# Mutations in a minibinder against a Rop-like protein

The target is a Rop-like protein from Alphaproteobacteria.

Target sequence: MSGMELEDRLAVKLLAQAQALLGKAMNETLCTHPDRRLVRALVDEAQAMIAEFGDTYFEDTAAKDQAASG

Starting binder sequence: SPAGEVNLTEEELAEILDEIEEAIDRALDEGDLDAAEEGADLIELYLSDEEVSSDPEKVIAYPRLLLMLFRYARGNPVSKEEIKSYWREVRA

A model of the two together, with the target as the first chain:
């Protein structure tokens, strides 16, 4: 717990927030009169967070291996 | 007001939000991203309770701030000034 790096904590928070945004989008979609602008904003932001996690978190592993040896 | 209402007056809440904002500004200036993260979490707590579902920009404010902090922490092209500017807009 105390050894978790900031980047790892932020990455976990990104995933948690993406999940929360999708949950809010689901709830809004189930409303009698959904606000479609709100649903789009929630889904688009969740997509951005998932994409950032996948594109940078995993690719940075190769860079860290290089830095650690050098 | 009804018995059992929130312990904070509107003025007390505004003062707390101001203090959190100042703490985040100081954290970013000092490069203390742990403190900035904590401040963002507290802002989310106060912003999300009652108005979030009706304003798309407020609903995504905390997620967007968190994403910017993550990019900044990883050296991506987001400056401290961009984070601070966005955060002031969230408050407005």
């Amino acid at each position: 717990m105390s050894g978790m790096e900031l980047e790892d904590r932020l990455a976990v928070k990104l995933l948690a927030q993406a999940q929360a945004l999708l949950g809010k989008a689901m709830n809004e979609t189930l409303c009698t009169h959904p606000d479609r602008r709100l649903v789009r904003a929630l889904v688009d932001e969740a997509q951005a967070m998932i994409a950032e996690f996948g594109d940078t978190y995993f690719e940075d592993t190769a860079a860290k291996d290089q830095a650690a040896s050098g | 007001s009804p018995a059992g209402e929130v312990n904070l007056t509107e003025e007390e809440l505004a003062e707390i939000l101001d203090e959190i904002e100042e703490a985040i500004d100081r954290a970013l200036d000092e490069g203390d991203l742990d403190a900035a993260e904590e401040g963002a979490d507290l802002i989310e707590l106060y912003l999300s309770d009652e108005e979030v579902s009706s304003d798309p920009e407020k609903v995504i404010a905390y997620p967007r701030l968190l994403l910017m902090l993550f990019r900044y922490a990883r050296g991506n092209p987001v400056s401290k000034e961009e984070i601070k500017s966005y955060w002031r807009e969230v408050r407005a």

All structures are modelled, and all effects on binding are predicted from them rather than measured.

## 1. Leucine 33 to arginine

For binding to the target, mutating the binder's leucine 33 to arginine is predicted to be beneficial. Both side chains rest against target Leu6 from helix 2, but arginine adds a salt bridge to target Glu7, the likely source of the gain. This variant becomes the working design, the basis for further mutation.

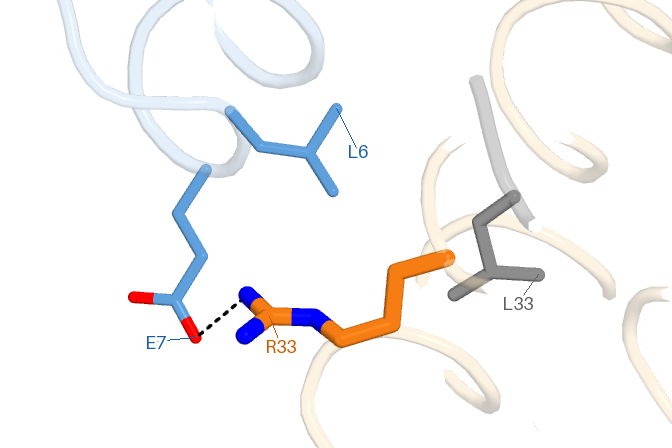
Leucine 33 (gray) to arginine (orange), with target Leu6 and Glu7 (blue). Each close-up shows one of several predicted models, with close polar atoms joined by dashes; the text follows the consensus of the predictions, so the two can differ.

## 2. Leucine 47 to aspartate

With leucine 47 changed to aspartate, the modelled interaction suffers. The helix 2 leucine only grazes target Gln17, and the variant cannot be placed reliably, so contacts do not explain the loss. Leucine stays.

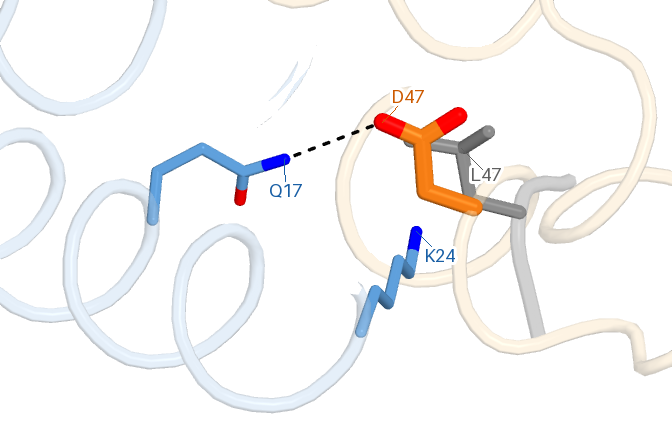
Leucine 47 to aspartate, with target Gln17 and Lys24.

## 3. Phenylalanine 70 to tryptophan

Against the working design, phenylalanine 70 to tryptophan gives worse computed binding. From helix 4, phenylalanine meets target Leu10, Ala11, Leu14, Glu52 and Thr56. Tryptophan loses Ala11 and Glu52, suggesting that the larger ring fits less well, even though binder Glu44 gains a salt bridge to target Lys13. Phenylalanine is retained.

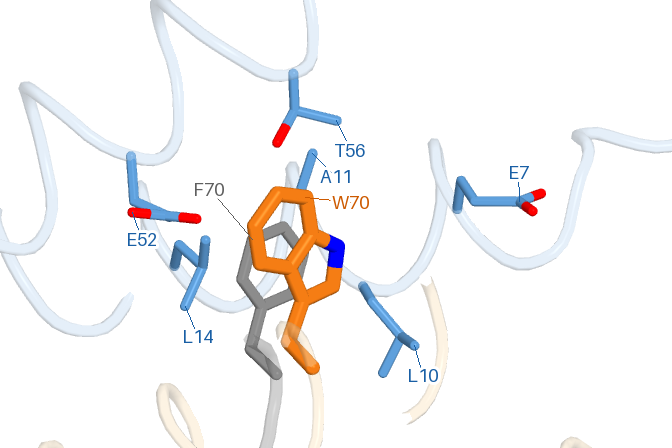
Phenylalanine 70 to tryptophan, with target Leu10, Ala11, Leu14, Glu52 and Thr56.

## 4. Proline 56 to isoleucine

Proline 56 to isoleucine is predicted to be highly detrimental to binding. The helix 4 proline lies against target Leu38, whereas the variant has no dependable pose. The rigid ring may help set the local backbone shape, and it is kept.

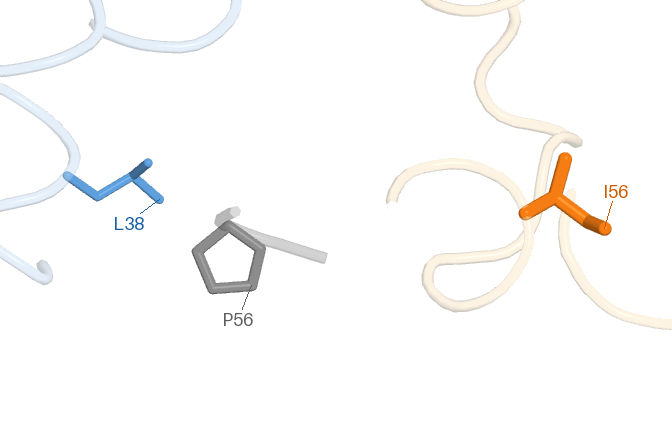
Proline 56 to isoleucine, laid onto the earlier pose, with target Leu38.

## 5. Asparagine 76 to lysine

When asparagine 76 becomes lysine, the modelled interaction benefits. The loop asparagine brushes target Glu52, while lysine also just reaches target Asp55, and its positive charge plausibly suits this acidic patch. Elsewhere, binder Glu44 gains a salt bridge to target Lys13. The mutation is carried forward.

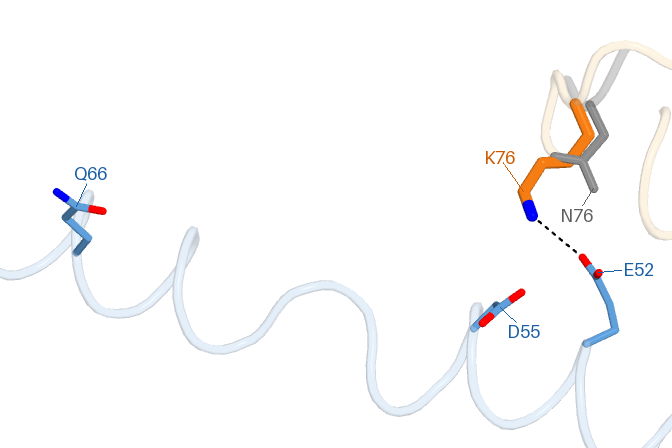
Asparagine 76 to lysine, with target Glu52, Asp55 and Gln66.

## 6. Arginine 33 to leucine and isoleucine 60 to lysine

Relative to the working design, arginine 33 to leucine together with isoleucine 60 to lysine gives better computed binding. Position 33 keeps target Leu6 but gives up its bridge to target Glu7. In helix 4, position 60 trades packing on target Ala41 and Leu42 for a glancing contact with the oppositely charged Glu45.

Binder Glu37 also replaces Glu44 in bridging to target Lys13, and binder Ser54 replaces Ser53 in hydrogen bonding to target Lys24. Neither mutation can be credited separately, and both are adopted.

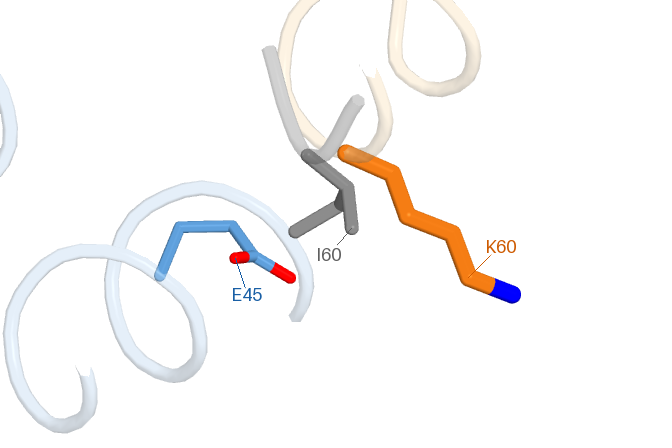
Isoleucine 60 to lysine, with target Glu45 and the old binder laid onto the new pose.

## 7. Proline 63 to serine

For binding, proline 63 to serine is expected to be beneficial. This helix 4 position keeps target Glu45 but loses Met49, and binder Val59 loses target Leu38. The contacts do not explain the gain, although removing a proline from within a helix may relieve strain. Serine joins the working design.

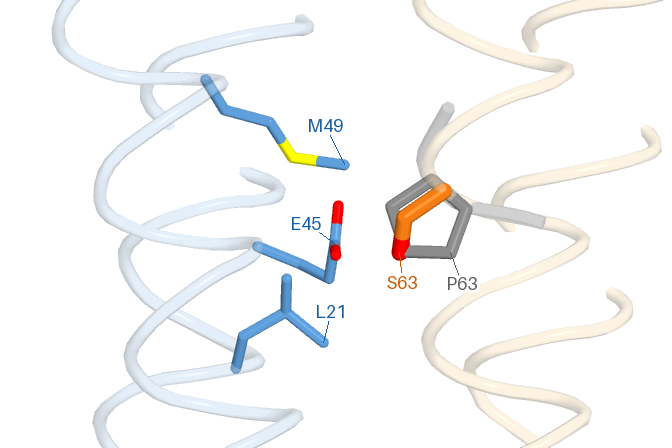
Proline 63 to serine, with target Leu21, Glu45 and Met49.

## 8. Arginine 74 to valine

With arginine 74 changed to valine, the predicted interaction benefits. The shorter helix 4 side chain still meets target Glu7 but releases Thr56. Binder Lys76 now hydrogen bonds to that threonine and bridges to target Glu52, while binder Leu66 gains target Leu14. Removing a bulky positive neighbour may let the lysine settle. Valine is carried forward.

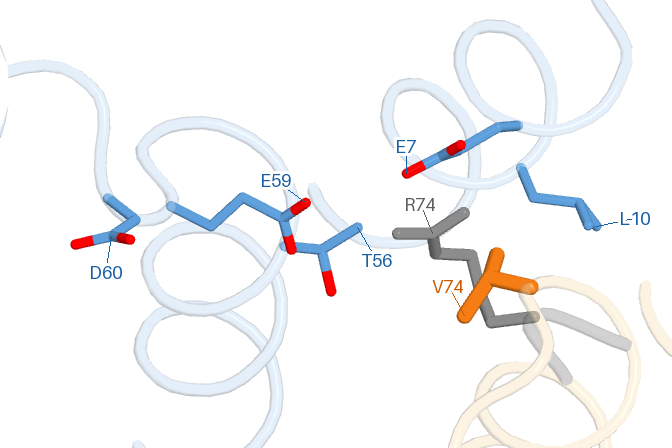
Arginine 74 to valine, with target Glu7, Leu10, Thr56, Glu59 and Asp60.

## 9. Glutamate 37 to threonine and valine 59 to tryptophan

Compared with the working design, glutamate 37 to threonine plus valine 59 to tryptophan gives far worse computed binding. In helix 2, the short, neutral threonine forfeits salt bridges to target Arg9 and Lys13 and only skims Leu6 and Leu10. In helix 4, tryptophan keeps target Ala41 and Leu42 and adds Leu21 and Glu45.

Binder Leu33 also loses target Leu6, and binder Lys76 its hydrogen bond to target Thr56. Lost charge pairing, added bulk or both could be responsible. Neither mutation is kept.

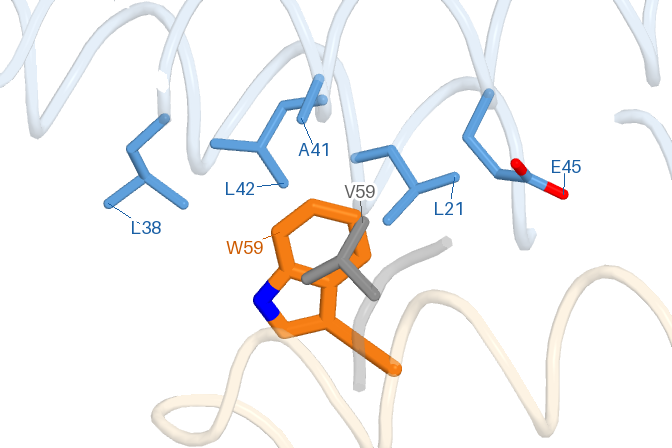
Valine 59 to tryptophan, with target Leu21, Leu38, Ala41, Leu42 and Glu45.

## 10. Proline 56 to tryptophan

Proline 56 to tryptophan is predicted to be severely detrimental to binding. Proline here rests on target Arg37 and Leu38, while the variant's placement is uncertain. As with isoleucine, hydrophobic bulk seems a poor substitute for the compact ring, which stays.

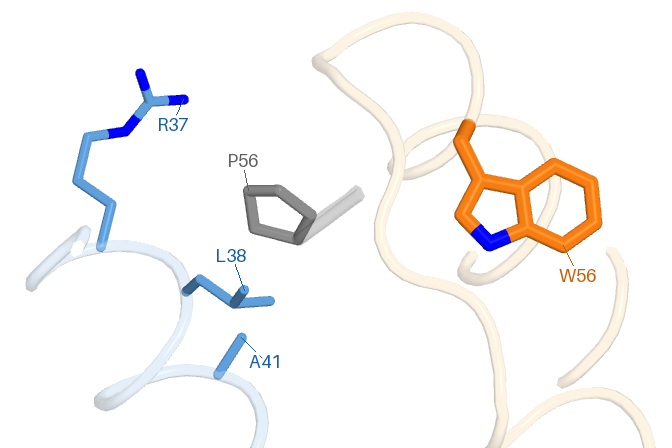
Proline 56 to tryptophan, laid onto the earlier pose, with target Arg37, Leu38 and Ala41.

## 11. Alanine 3 to glutamate

Changing alanine 3 to glutamate leaves the modelled interaction essentially unaffected. The loop alanine scarcely reaches target Asn27 and glutamate finds no lasting partner, so little appears to be at stake. Alanine remains.

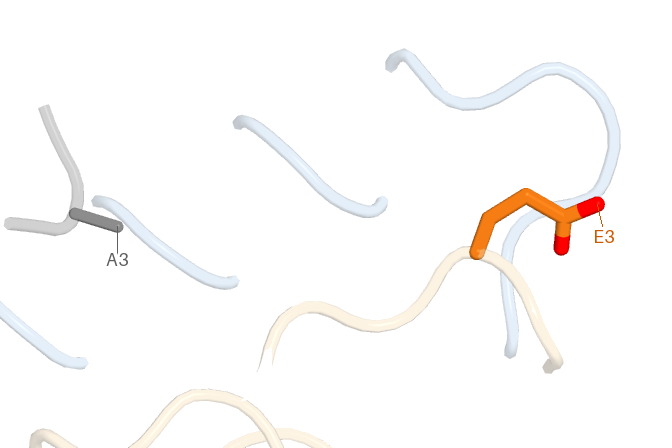
Alanine 3 to glutamate, with the old binder laid onto the new pose and no target residue close enough to draw.

## 12. Arginine 71 to tyrosine

Against the working design, arginine 71 to tyrosine gives worse predicted binding. Tyrosine still lies against target Glu52 from helix 4 but, being uncharged, cannot preserve arginine's salt bridge. That probably contributes to the decline, as may binder Leu67 losing target Ala48. Arginine is retained.

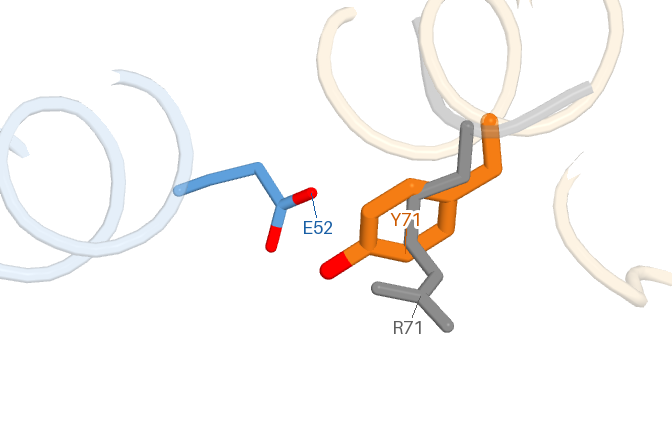
Arginine 71 to tyrosine, with target Glu52.

## 13. Proline 2 to leucine

For binding, proline 2 to leucine is computed to be neutral. The loop proline has no stable target contact, and leucine's light touches on target Gly23, Met26 and Asn27 seem too marginal to matter. The mutation is set aside.

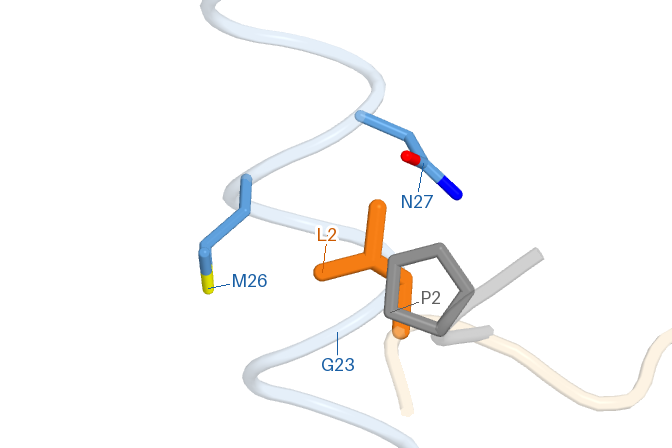
Proline 2 to leucine, with target Gly23, Met26 and Asn27.

## 14. Arginine 64 to glutamate

With arginine 64 changed to glutamate, the predicted interaction is largely unaffected. A salt bridge from helix 4 to target Glu45 gives way to contact between like charges, and binder Leu67 loses target Leu14. Both changes look unfavourable, so the contacts leave this tolerance unexplained. Arginine stays.

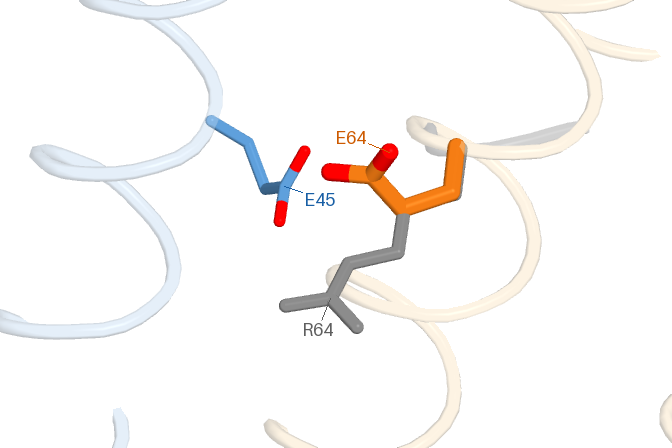
Arginine 64 to glutamate, with target Glu45.

## 15. Serine 54 to aspartate

Serine 54 to aspartate is about equivalent to the working design in computed binding. A hydrogen bond from helix 3 to target Lys24 becomes a salt bridge, whose attraction may be offset by the cost of stripping water from the charges. Serine is kept.

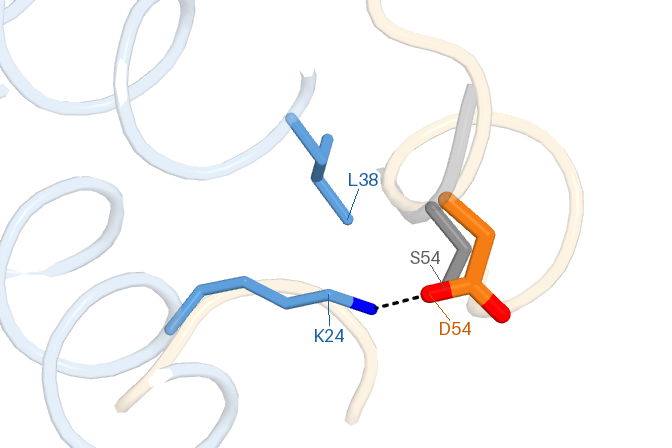
Serine 54 to aspartate, with target Lys24 and Leu38.

## 16. Glutamate 5 to aspartate

Glutamate 5 to aspartate is expected to be neutral for binding. The shorter loop residue loses its salt bridge to target Lys24, and binder Leu66 loses target Leu14. New contacts may compensate: binder Pro2 meets target Gly23, and binder Ala3 forms a backbone hydrogen bond with target Ala20. Glutamate remains.

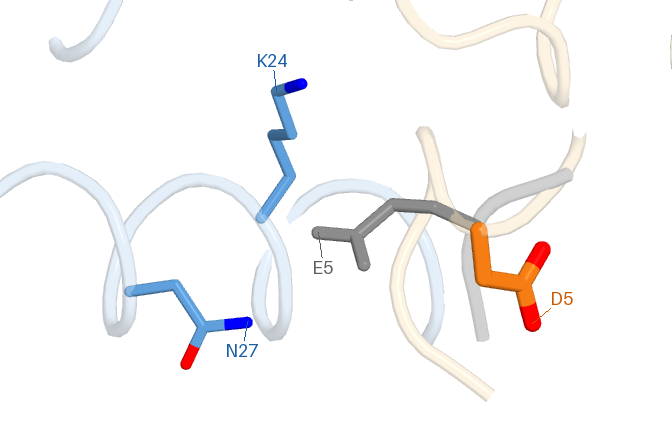
Glutamate 5 to aspartate, with target Lys24 and Asn27.

## 17. Alanine 3 to serine

When alanine 3 becomes serine, the modelled interaction is much the same. The faint contact with target Asn27 has no steady replacement, again suggesting a peripheral position. The working design is unchanged.

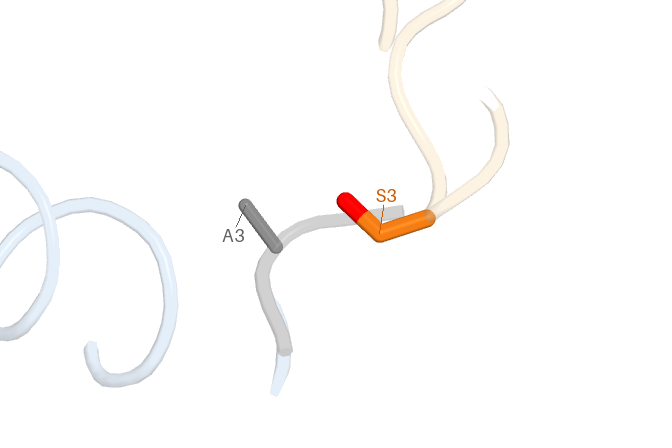
Alanine 3 to serine, with the old binder laid onto the new pose and no target residue close enough to draw.

## What the predictions favour

Design 8 is the best overall, with far better predicted binding than the start, from which it differs by Lys60, Ser63, Val74 and Lys76.

Final binder sequence: SPAGEVNLTEEELAEILDEIEEAIDRALDEGDLDAAEEGADLIELYLSDEEVSSDPEKVKAYSRLLLMLFRYAVGKPVSKEEIKSYWREVRA

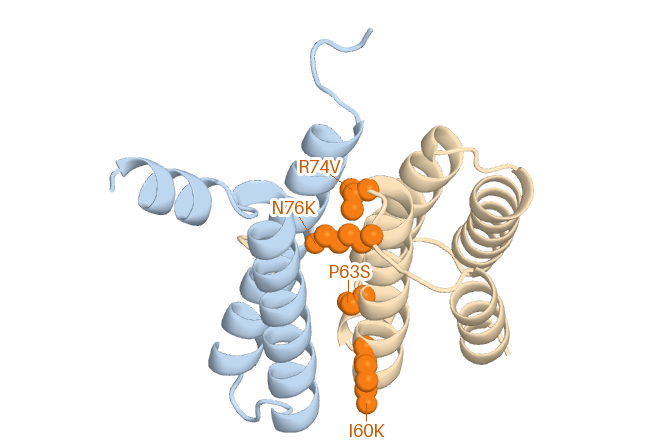
The final complex, with the target pale blue, the binder pale orange and side chains that differ from the start as orange spheres.

The predictions favour a hydrophobic face on binder helix 4, flanked by complementary charges. On that face, compact Pro56 meets target Arg37 and Leu38, Val59 covers target Ala41 and Leu42, and Leu66, Leu67 and Phe70 gather around target Leu14. The binder's acidic Glu37 and Asp41 pair with the basic patch of target Arg9 and Lys13, while its basic Arg71 and Lys76 pair with target Glu52. Serine is preferred to proline at binder position 63, and valine to arginine at 74.

In the binder, the models disfavour large hydrophobic residues at 56, tryptophan at 70, tyrosine at 71, aspartate at 47, and threonine at 37 combined with tryptophan at 59. The mutations tried at 2, 3, 5, 54 and 64 make little predicted difference, so a salt bridge gained or lost does not by itself decide how a design fares.